Reshaping a minibinder against a Sphingomonas DUF6894 protein

The starting design is an 82-residue helical minibinder that lays its second helix across the target, a DUF6894 family protein from Sphingomonas. All structures and binding effects described here are model predictions, with no experimental measurement behind them.

Target sequence: MPRYFFLVHDGSPDRDEEGTELDDLAAAKCHAVKYAGDLICDGTTDFWGKVDWRMSASDEKGLTLFDLHIMGTEAPATLR

Starting binder: SREAVRRFLAEAARALRPFYSEEELALQAQRYRHHFRRFARQYGIELSDWEIMELALRTIFSKNPEALREALRVLREVRRRN

Computed backbone of the complex, before any changes:
């Protein structure tokens, strides 16, 4: 089963050195979206407004397979 | 070691079946380990990979003492072998 590594680009030097065994690339993309959603919902970054949120996924050889970019923009007049 | 932590996820998921898949456990472990690593760095606290995983498991299973006990048992067994 392929192993995928996910790096959150938040200024931390931390790496995903363990990786996660997932069935294929489609599963890796789904995992990345879930992981990103959890971190964003947890509020660990100032996602809304200032942060270009980015995650990279790579294989065991260190080859980058995809980048996930997420951006949320608030409309100030509509905020409660 | 990091390879031992990978082994832990597979063994823990098997021990907790059918309630927790390896993918679900890996996702939650990855989520909370990320937070604890950032916390430790922010406050200058040194934590081993084993300590980080234990903290993550205590968060994941905070409302499920049986699952927590079983996950910690597997973690300690994998740790002892390494």
């Amino acid at each position: 089963m392929p192993r995928y590594f996910f790096l959150v680009h938040d200024g931390s030097p931390d790496r995903d050195e363990e990786g996660t065994e997932l069935d294929d690339l489609a599963a890796a993309k789904c995992h990345a979206v879930k992981y990103a959603g959890d971190l964003i919902c947890d509020g660990t970054t100032d996602f809304w407004g200032k942060v270009d949120w980015r995650m990279s996924a790579s294989d065991e050889k260190g080859l980058t397979l995809f980048d996930l970019h997420i951006m949320g923009t608030e409309a100030p007049a509509t905020l409660r | 070691s990091r390879e031992a932590v990978r082994r832990f996820l597979a063994e823990a998921a098997r021990a907790l079946r059918p309630f927790y898949s390896e993918e679900e456990l890996a996702l939650q472990a990855q989520r909370y380990r990320h937070h604890f690593r950032r916390f430790a760095r922010q406050y200058g606290i040194e934590l081993s990979d084993w300590e980080i995983m234990e903290l993550a498991l205590r968060t994941i299973f905070s409302k499920n003492p049986e699952a927590l006990r079983e996950a910690l048992r597997v973690l300690r067994e994998v740790r002892r072998r390494n």

Binder helix 2 runs along a target helix bearing H31, K34, Y35, D38, L39 and D42, and reaches an acidic target loop that includes D10, D14, D16 and E18. Binder helix 1 touches the edge of the site, around target R3, E17 and E18. Each variant is compared with the parent sequence, meaning the best design up to that point, and every replacement is in the binder.

Q: What happens with Q28E and R31E, both in helix 2?

A: Predicted binding is sharply reduced. In the parent, binder Q28 hydrogen-bonds to target D38, while binder R31 lies against D38 and forms a salt bridge with target D42. The variant cannot be placed reliably on the target. Repulsion between the new glutamates and these aspartates is a likely cause, though the share of each replacement is unknown.

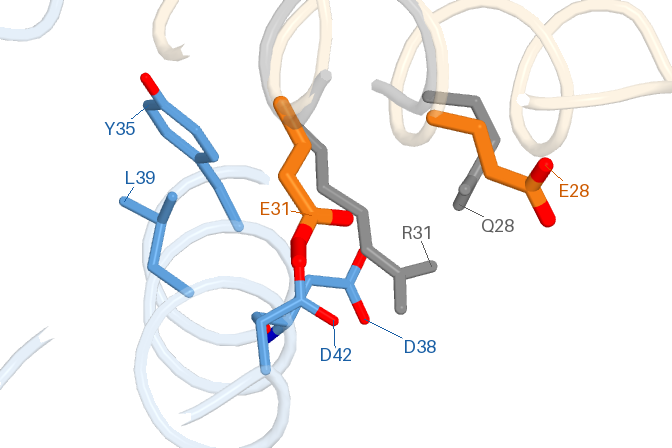
Q28E and R31E near target Y35, D38, L39 and D42, with old side chains in gray, new ones in orange and target residues in blue. These views use one predicted model apiece and draw its polar contacts as dashes; the discussion ignores those that don't recur across predictions.

Q: How does R31N fare together with H35D?

A: The modelled interaction gets much weaker, and no dependable bound structure emerges. Binder H35 normally hydrogen-bonds to target D42 and touches target T44. The pair removes the positive charge of binder R31 and adds a negative one nearby, which probably makes D42 an unwelcoming neighbour.

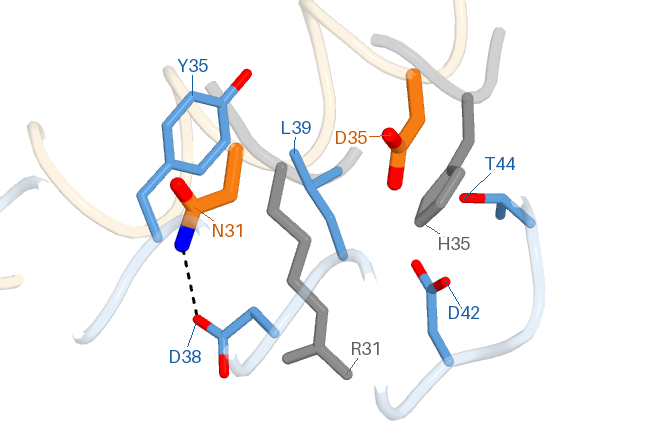
R31N and H35D beside target L39, D42 and T44.

Q: What do E23Q and Q30M do?

A: Predicted binding is essentially unchanged, so the starting design remains the parent. Binder position 23 touches target L22 with either side chain. Binder Q30 hydrogen-bonds to target D16 and H31 and rests against Y35, whereas methionine gives up those bonds and nestles among target F6, H31 and Y35. Nonpolar contact may make up for the lost polar bonds.

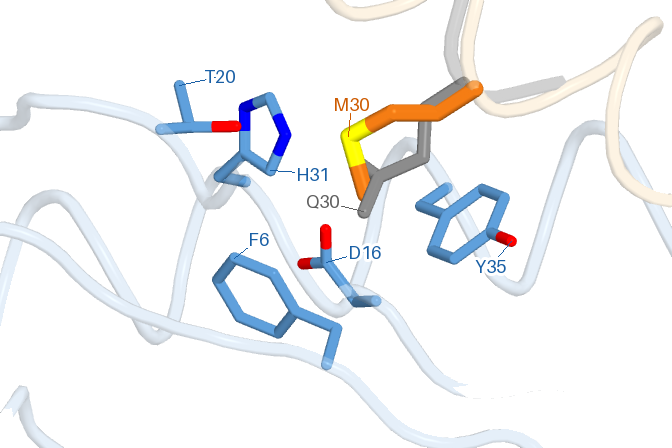
Q30M among target F6, D16, H31 and Y35.

Q: What about A26R with R38K?

A: Predicted binding is improved, and both replacements enter the parent sequence. Binder position 26 only grazes target T20, before and after. At binder position 38, lysine keeps the salt bridge to target D10 and trades a hydrogen bond to the backbone of target T44 for contact with target S12. Binder E23 also gains a salt bridge to target K34. That new charge pair may help, but the gain cannot be assigned to either replacement.

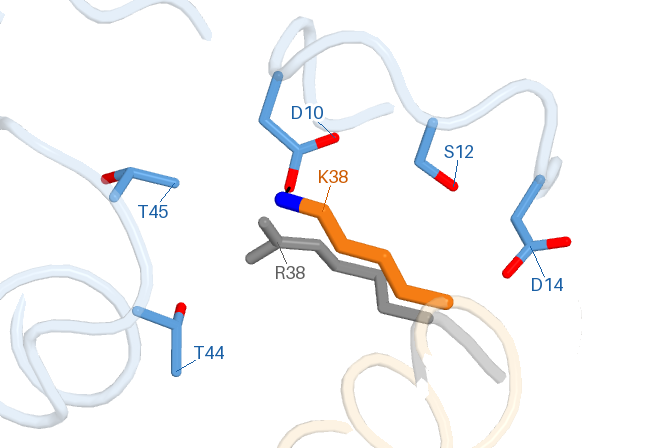
R38K with target D10, S12 and T44.

Q: What is the effect of H35L?

A: The modelled interaction stays about as strong, and the parent keeps its histidine. Leucine touches the same target residues, L39, D42 and T44, without the hydrogen bond to D42. Elsewhere, binder K38 settles against target D10, binder F39 meets target T44, and binder R41 bonds to the backbone of target G11. Filling the space at position 35 appears to matter more than its hydrogen bond.

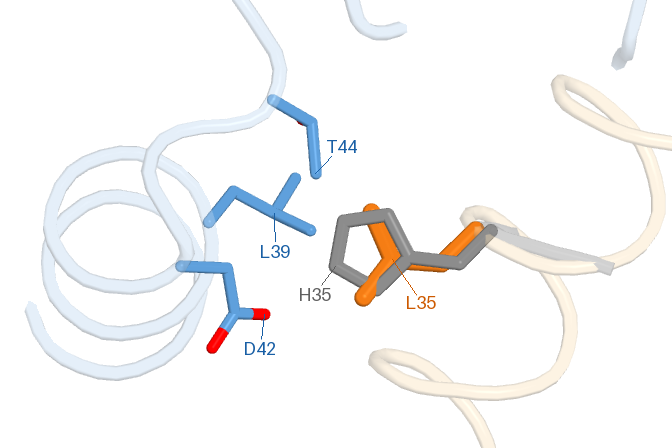
H35L against target L39, D42 and T44.

Q: How does the design respond to R6Y in helix 1 and K38E in helix 2?

A: Predicted binding falls steeply, leaving the binder's position uncertain. Binder R6 sits close to the like-charged target R3, but it also touches target E18 and hydrogen-bonds to its backbone. Tyrosine would ease the repulsion at the possible cost of that bond. Meanwhile, K38E puts an acid where the binder had a salt bridge to target D10. The charge reversal is a plausible culprit, although it is not tested alone.

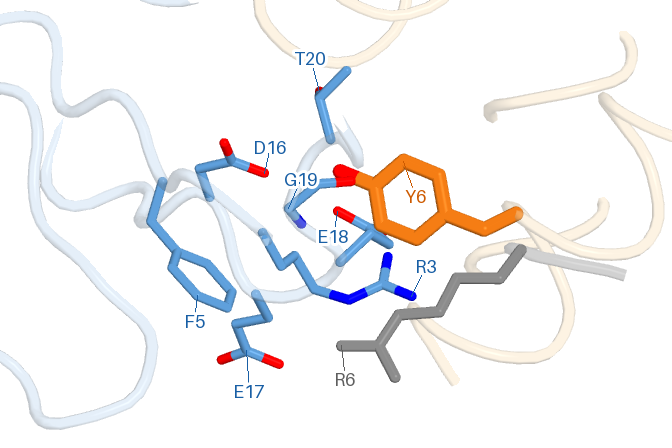
R6Y near target R3, F5 and E18, with the variant laid onto the earlier design's pose.

Q: What comes of pairing H34Q in helix 2 with D49E in helix 3?

A: The modelled interaction becomes far weaker, with no trustworthy arrangement of the complex. Binder H34 lies against target V8 and L39 and hydrogen-bonds to target D10. Glutamine can form hydrogen bonds too, but has no ring to cover those nonpolar residues. Binder D49 is near target E18, and glutamate preserves that pairing of like charges.

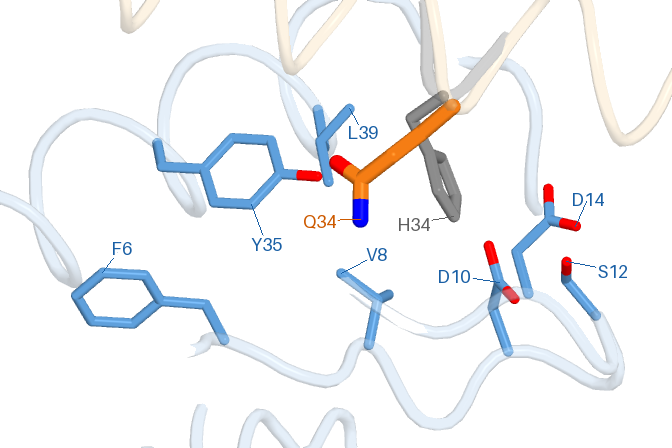
H34Q near target V8, D10 and L39, with the variant superimposed on the earlier design's pose.

Q: And H34R with K38R?

A: Predicted binding is greatly reduced, and the model finds no convincing way to seat the binder. Arginine at binder position 38 already paired with target D10 in the starting design, so suspicion falls mainly on H34R. A long, charged side chain may fit poorly against target V8 and L39, even with an acid close by.

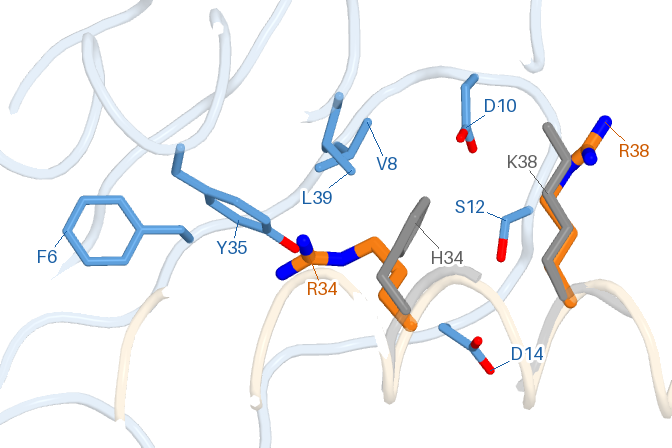
H34R and K38R around target V8, D10, S12 and L39, with the variant placed on the earlier design's pose.

Q: What does R31N do by itself?

A: It makes the modelled interaction much weaker, and the binding geometry becomes unreliable. Asparagine is short and neutral, so it cannot reproduce the salt bridge from binder R31 to target D42, and it offers less surface to target D38. This loss could account for the earlier result with H35D, leaving the effect of that aspartate unresolved.

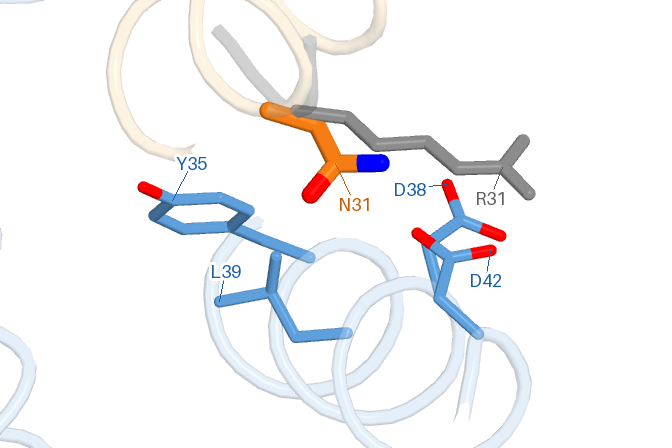
R31N beside target D38 and D42, with the variant laid onto the earlier design's pose.

Q: What happens with L27Q, in helix 2?

A: Predicted binding drops heavily, and no clear binding mode remains. Binder L27 sits against target H31, K34 and Y35, whose rings and lysine carbon chain make a good surface for a hydrophobic residue. Glutamine is similar in size, which suggests that its polarity is the problem.

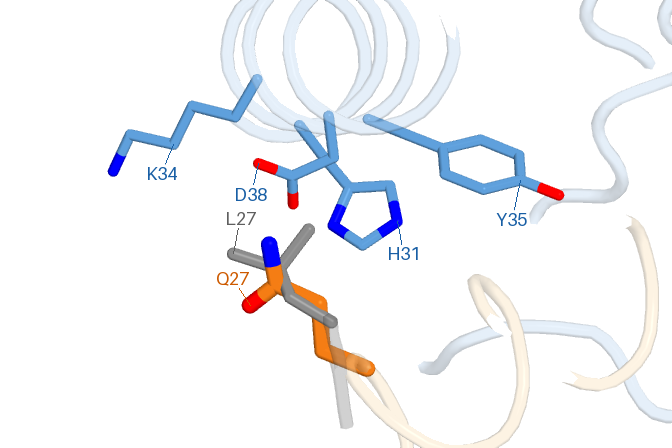
L27Q with target H31, K34 and Y35.

Q: How does H34Q fare on its own?

A: The modelled interaction is far weaker, again without a dependable complex, so D49E is not needed to explain the earlier loss. The ability to hydrogen-bond to target D10 seems insufficient at binder position 34. The flat ring against target V8 and L39 probably matters as well.

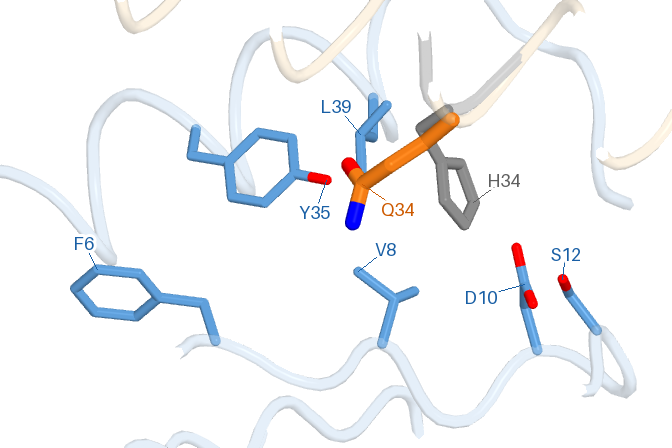
H34Q near target V8, D10 and L39, with the variant overlaid on the earlier design's pose.

Q: What follows from V5P in helix 1 and H34Y in helix 2?

A: Predicted binding is greatly improved, and the parent sequence takes on both. Binder P5 touches target E18, as valine did. Binder Y34 keeps the contacts with target V8 and L39 and the hydrogen bond to D10. Binder R6 gains a bond to the backbone of target E17 and binder R26 closes onto target T20, while binder R37 stops resting against target D14. A larger aromatic ring may fill the site better, in keeping with the glutamine and arginine results, but proline could also contribute by adjusting helix 1.

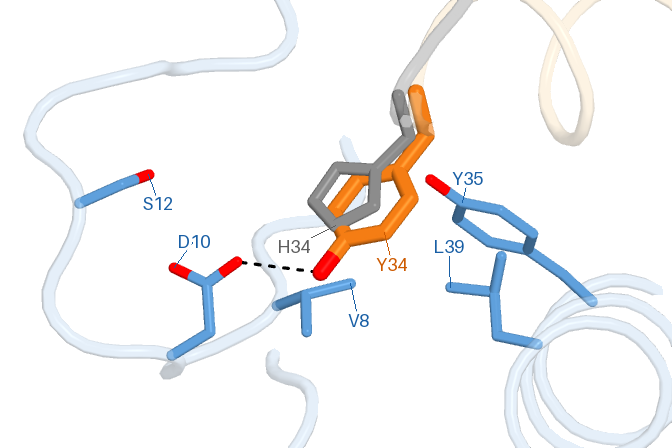
H34Y among target V8, D10, Y35 and L39.

Q: What does R37K do in helix 2?

A: The modelled interaction gets stronger, and K37 is carried forward. Binder R37 formed a salt bridge with target E18, whereas lysine hydrogen-bonds to the backbone of target R15. Binder Q30 also gains a hydrogen bond to target T20, and binder R41 comes to rest against target D14. The slimmer side chain may let the loop sit more snugly against the helix, outweighing the lost salt bridge.

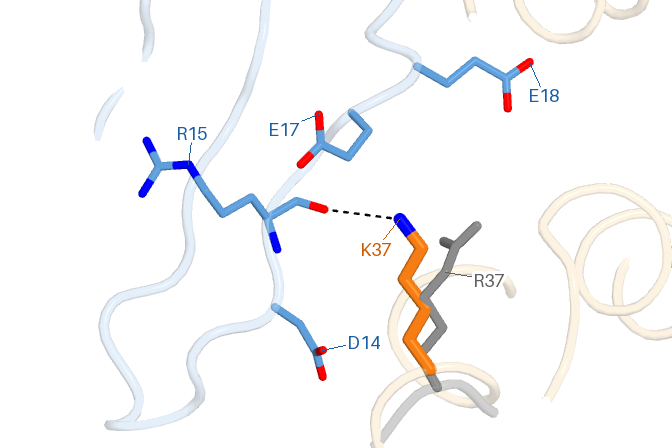
R37K beside target D14, R15 and E18.

Q: What about L9F in helix 1 with L27F in helix 2?

A: Predicted binding is much reduced. Binder position 9 has no consistent contact with the target in either form. Binder F27 retains contact with target H31, K34 and Y35 and adds D38, and binder R41 gains a hydrogen bond to target S12. However, binder R6 loses its contacts with target F5 and the E18 side chain, along with its bond to the backbone of E17. Extra bulk at either position may shift helix 1 away from the target.

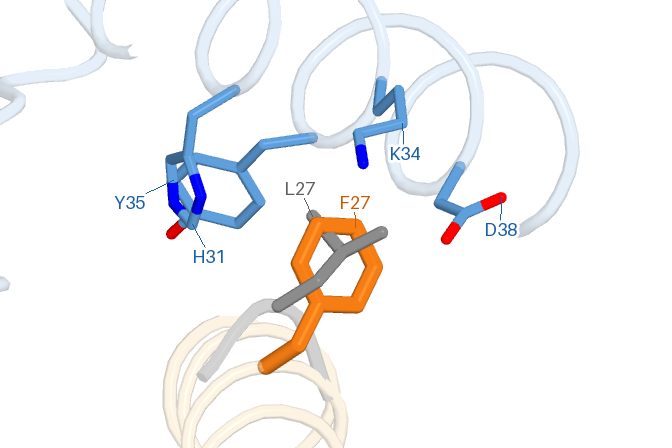
L27F against target H31, K34, Y35 and D38.

Q: How do R6Q and R41E work out?

A: Together they make the modelled interaction much weaker. Binder Q6 only brushes target R3, E18 and G19, where arginine bonded to the backbones of E17 and E18. Binder R41 lay against target P13 and formed a salt bridge with D14, while glutamate bonds to target S12 but faces D14 with a like charge. Binder Q30, H35 and K37 also lose contacts with target T20, D42 and R15, respectively. Either replacement could be loosening the interface.

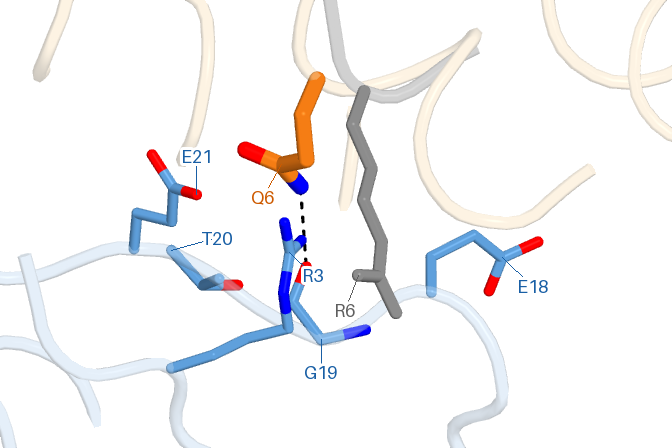
R6Q near target R3, E18 and G19, with the old binder laid onto the new pose.

Q: What is the result of L27E with R41N?

A: There is a large loss of predicted binding, and the binder has no well-defined placement. Glutamate brings a charge to the patch formed by target H31, K34 and Y35, where neutral glutamine already fared badly. Asparagine cannot preserve the salt bridge from binder position 41 to target D14. Both changes may contribute.

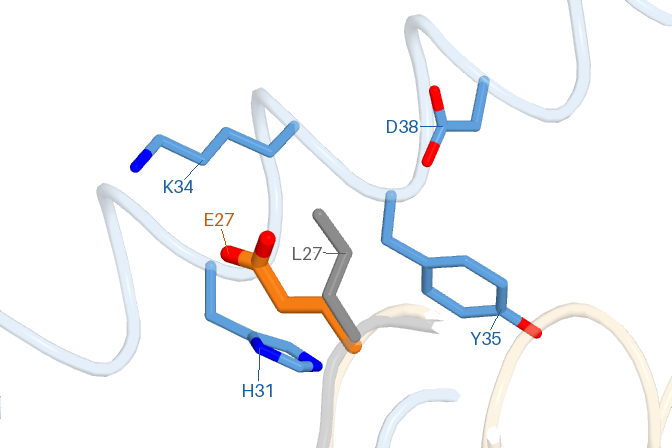
L27E near target H31, K34 and Y35, with the variant set on the earlier design's pose.

Q: What happens with Q30V and R41V?

A: The modelled interaction weakens drastically, and no reliable complex is found. Valine cannot make the hydrogen bonds from binder Q30 to target D16, T20 and H31, or the salt bridge from binder R41 to target D14. Since methionine was tolerated at position 30 in an earlier background, any harm there may come from valine's short, branched shape. Its effect cannot be separated from that of R41V.

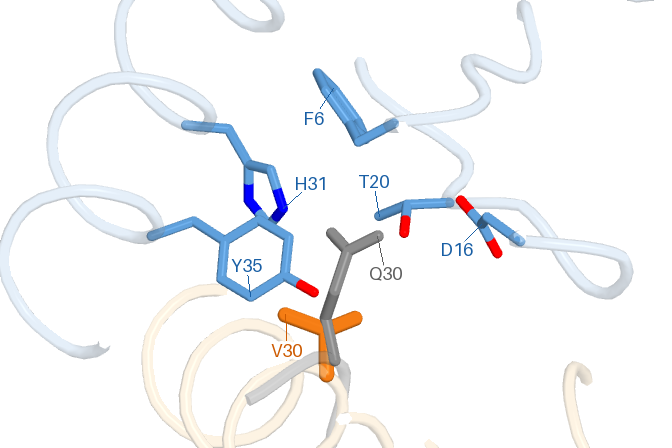
Q30V among target D16, T20, H31 and Y35.

The best design overall carries V5P, A26R, H34Y, R37K and R38K. Its predicted binding is greatly improved over the start, and its interface is modelled with confidence.

Final binder: SREAPRRFLAEAARALRPFYSEEELRLQAQRYRYHFKKFARQYGIELSDWEIMELALRTIFSKNPEALREALRVLREVRRRN

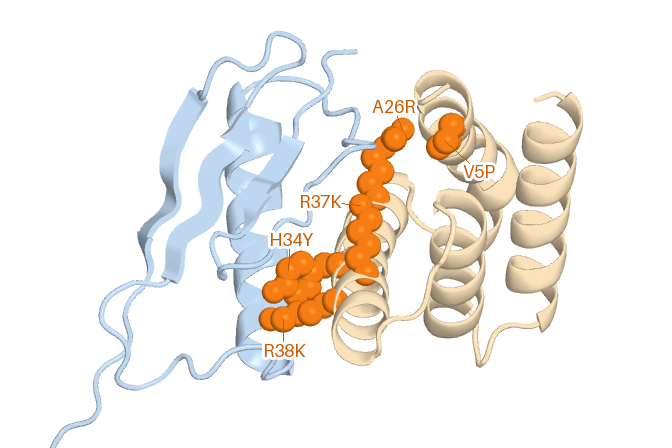
The final complex, with the target in pale blue, the binder in pale orange and side chains that differ from the start as orange spheres.

Against this target, the predictions favor a helix with a nonpolar and aromatic centre flanked by positive charges. The clearest preferences are for leucine at binder position 27, against target H31, K34 and Y35; arginine at binder position 31, reaching target D42; and a hydrogen-bonding ring at binder position 34, between target V8, L39 and D10. Tyrosine fills that role in the best design, though its gain is shared with V5P.

Along the acidic loop, the predictions prefer lysine to arginine at binder position 37. Paired replacements also support keeping a positive residue at binder position 38 for target D10, R41 for target D14, and R6 for the backbone of target E17 and E18. There is more freedom at binder position 35, which accepts histidine or leucine, and apparently at 30, which accepts glutamine or methionine. The changes to avoid are polar residues at 27, loss of the arginine at 31 or the ring at 34, and probably acids facing the target's aspartates or added bulk at 9 and 27 together.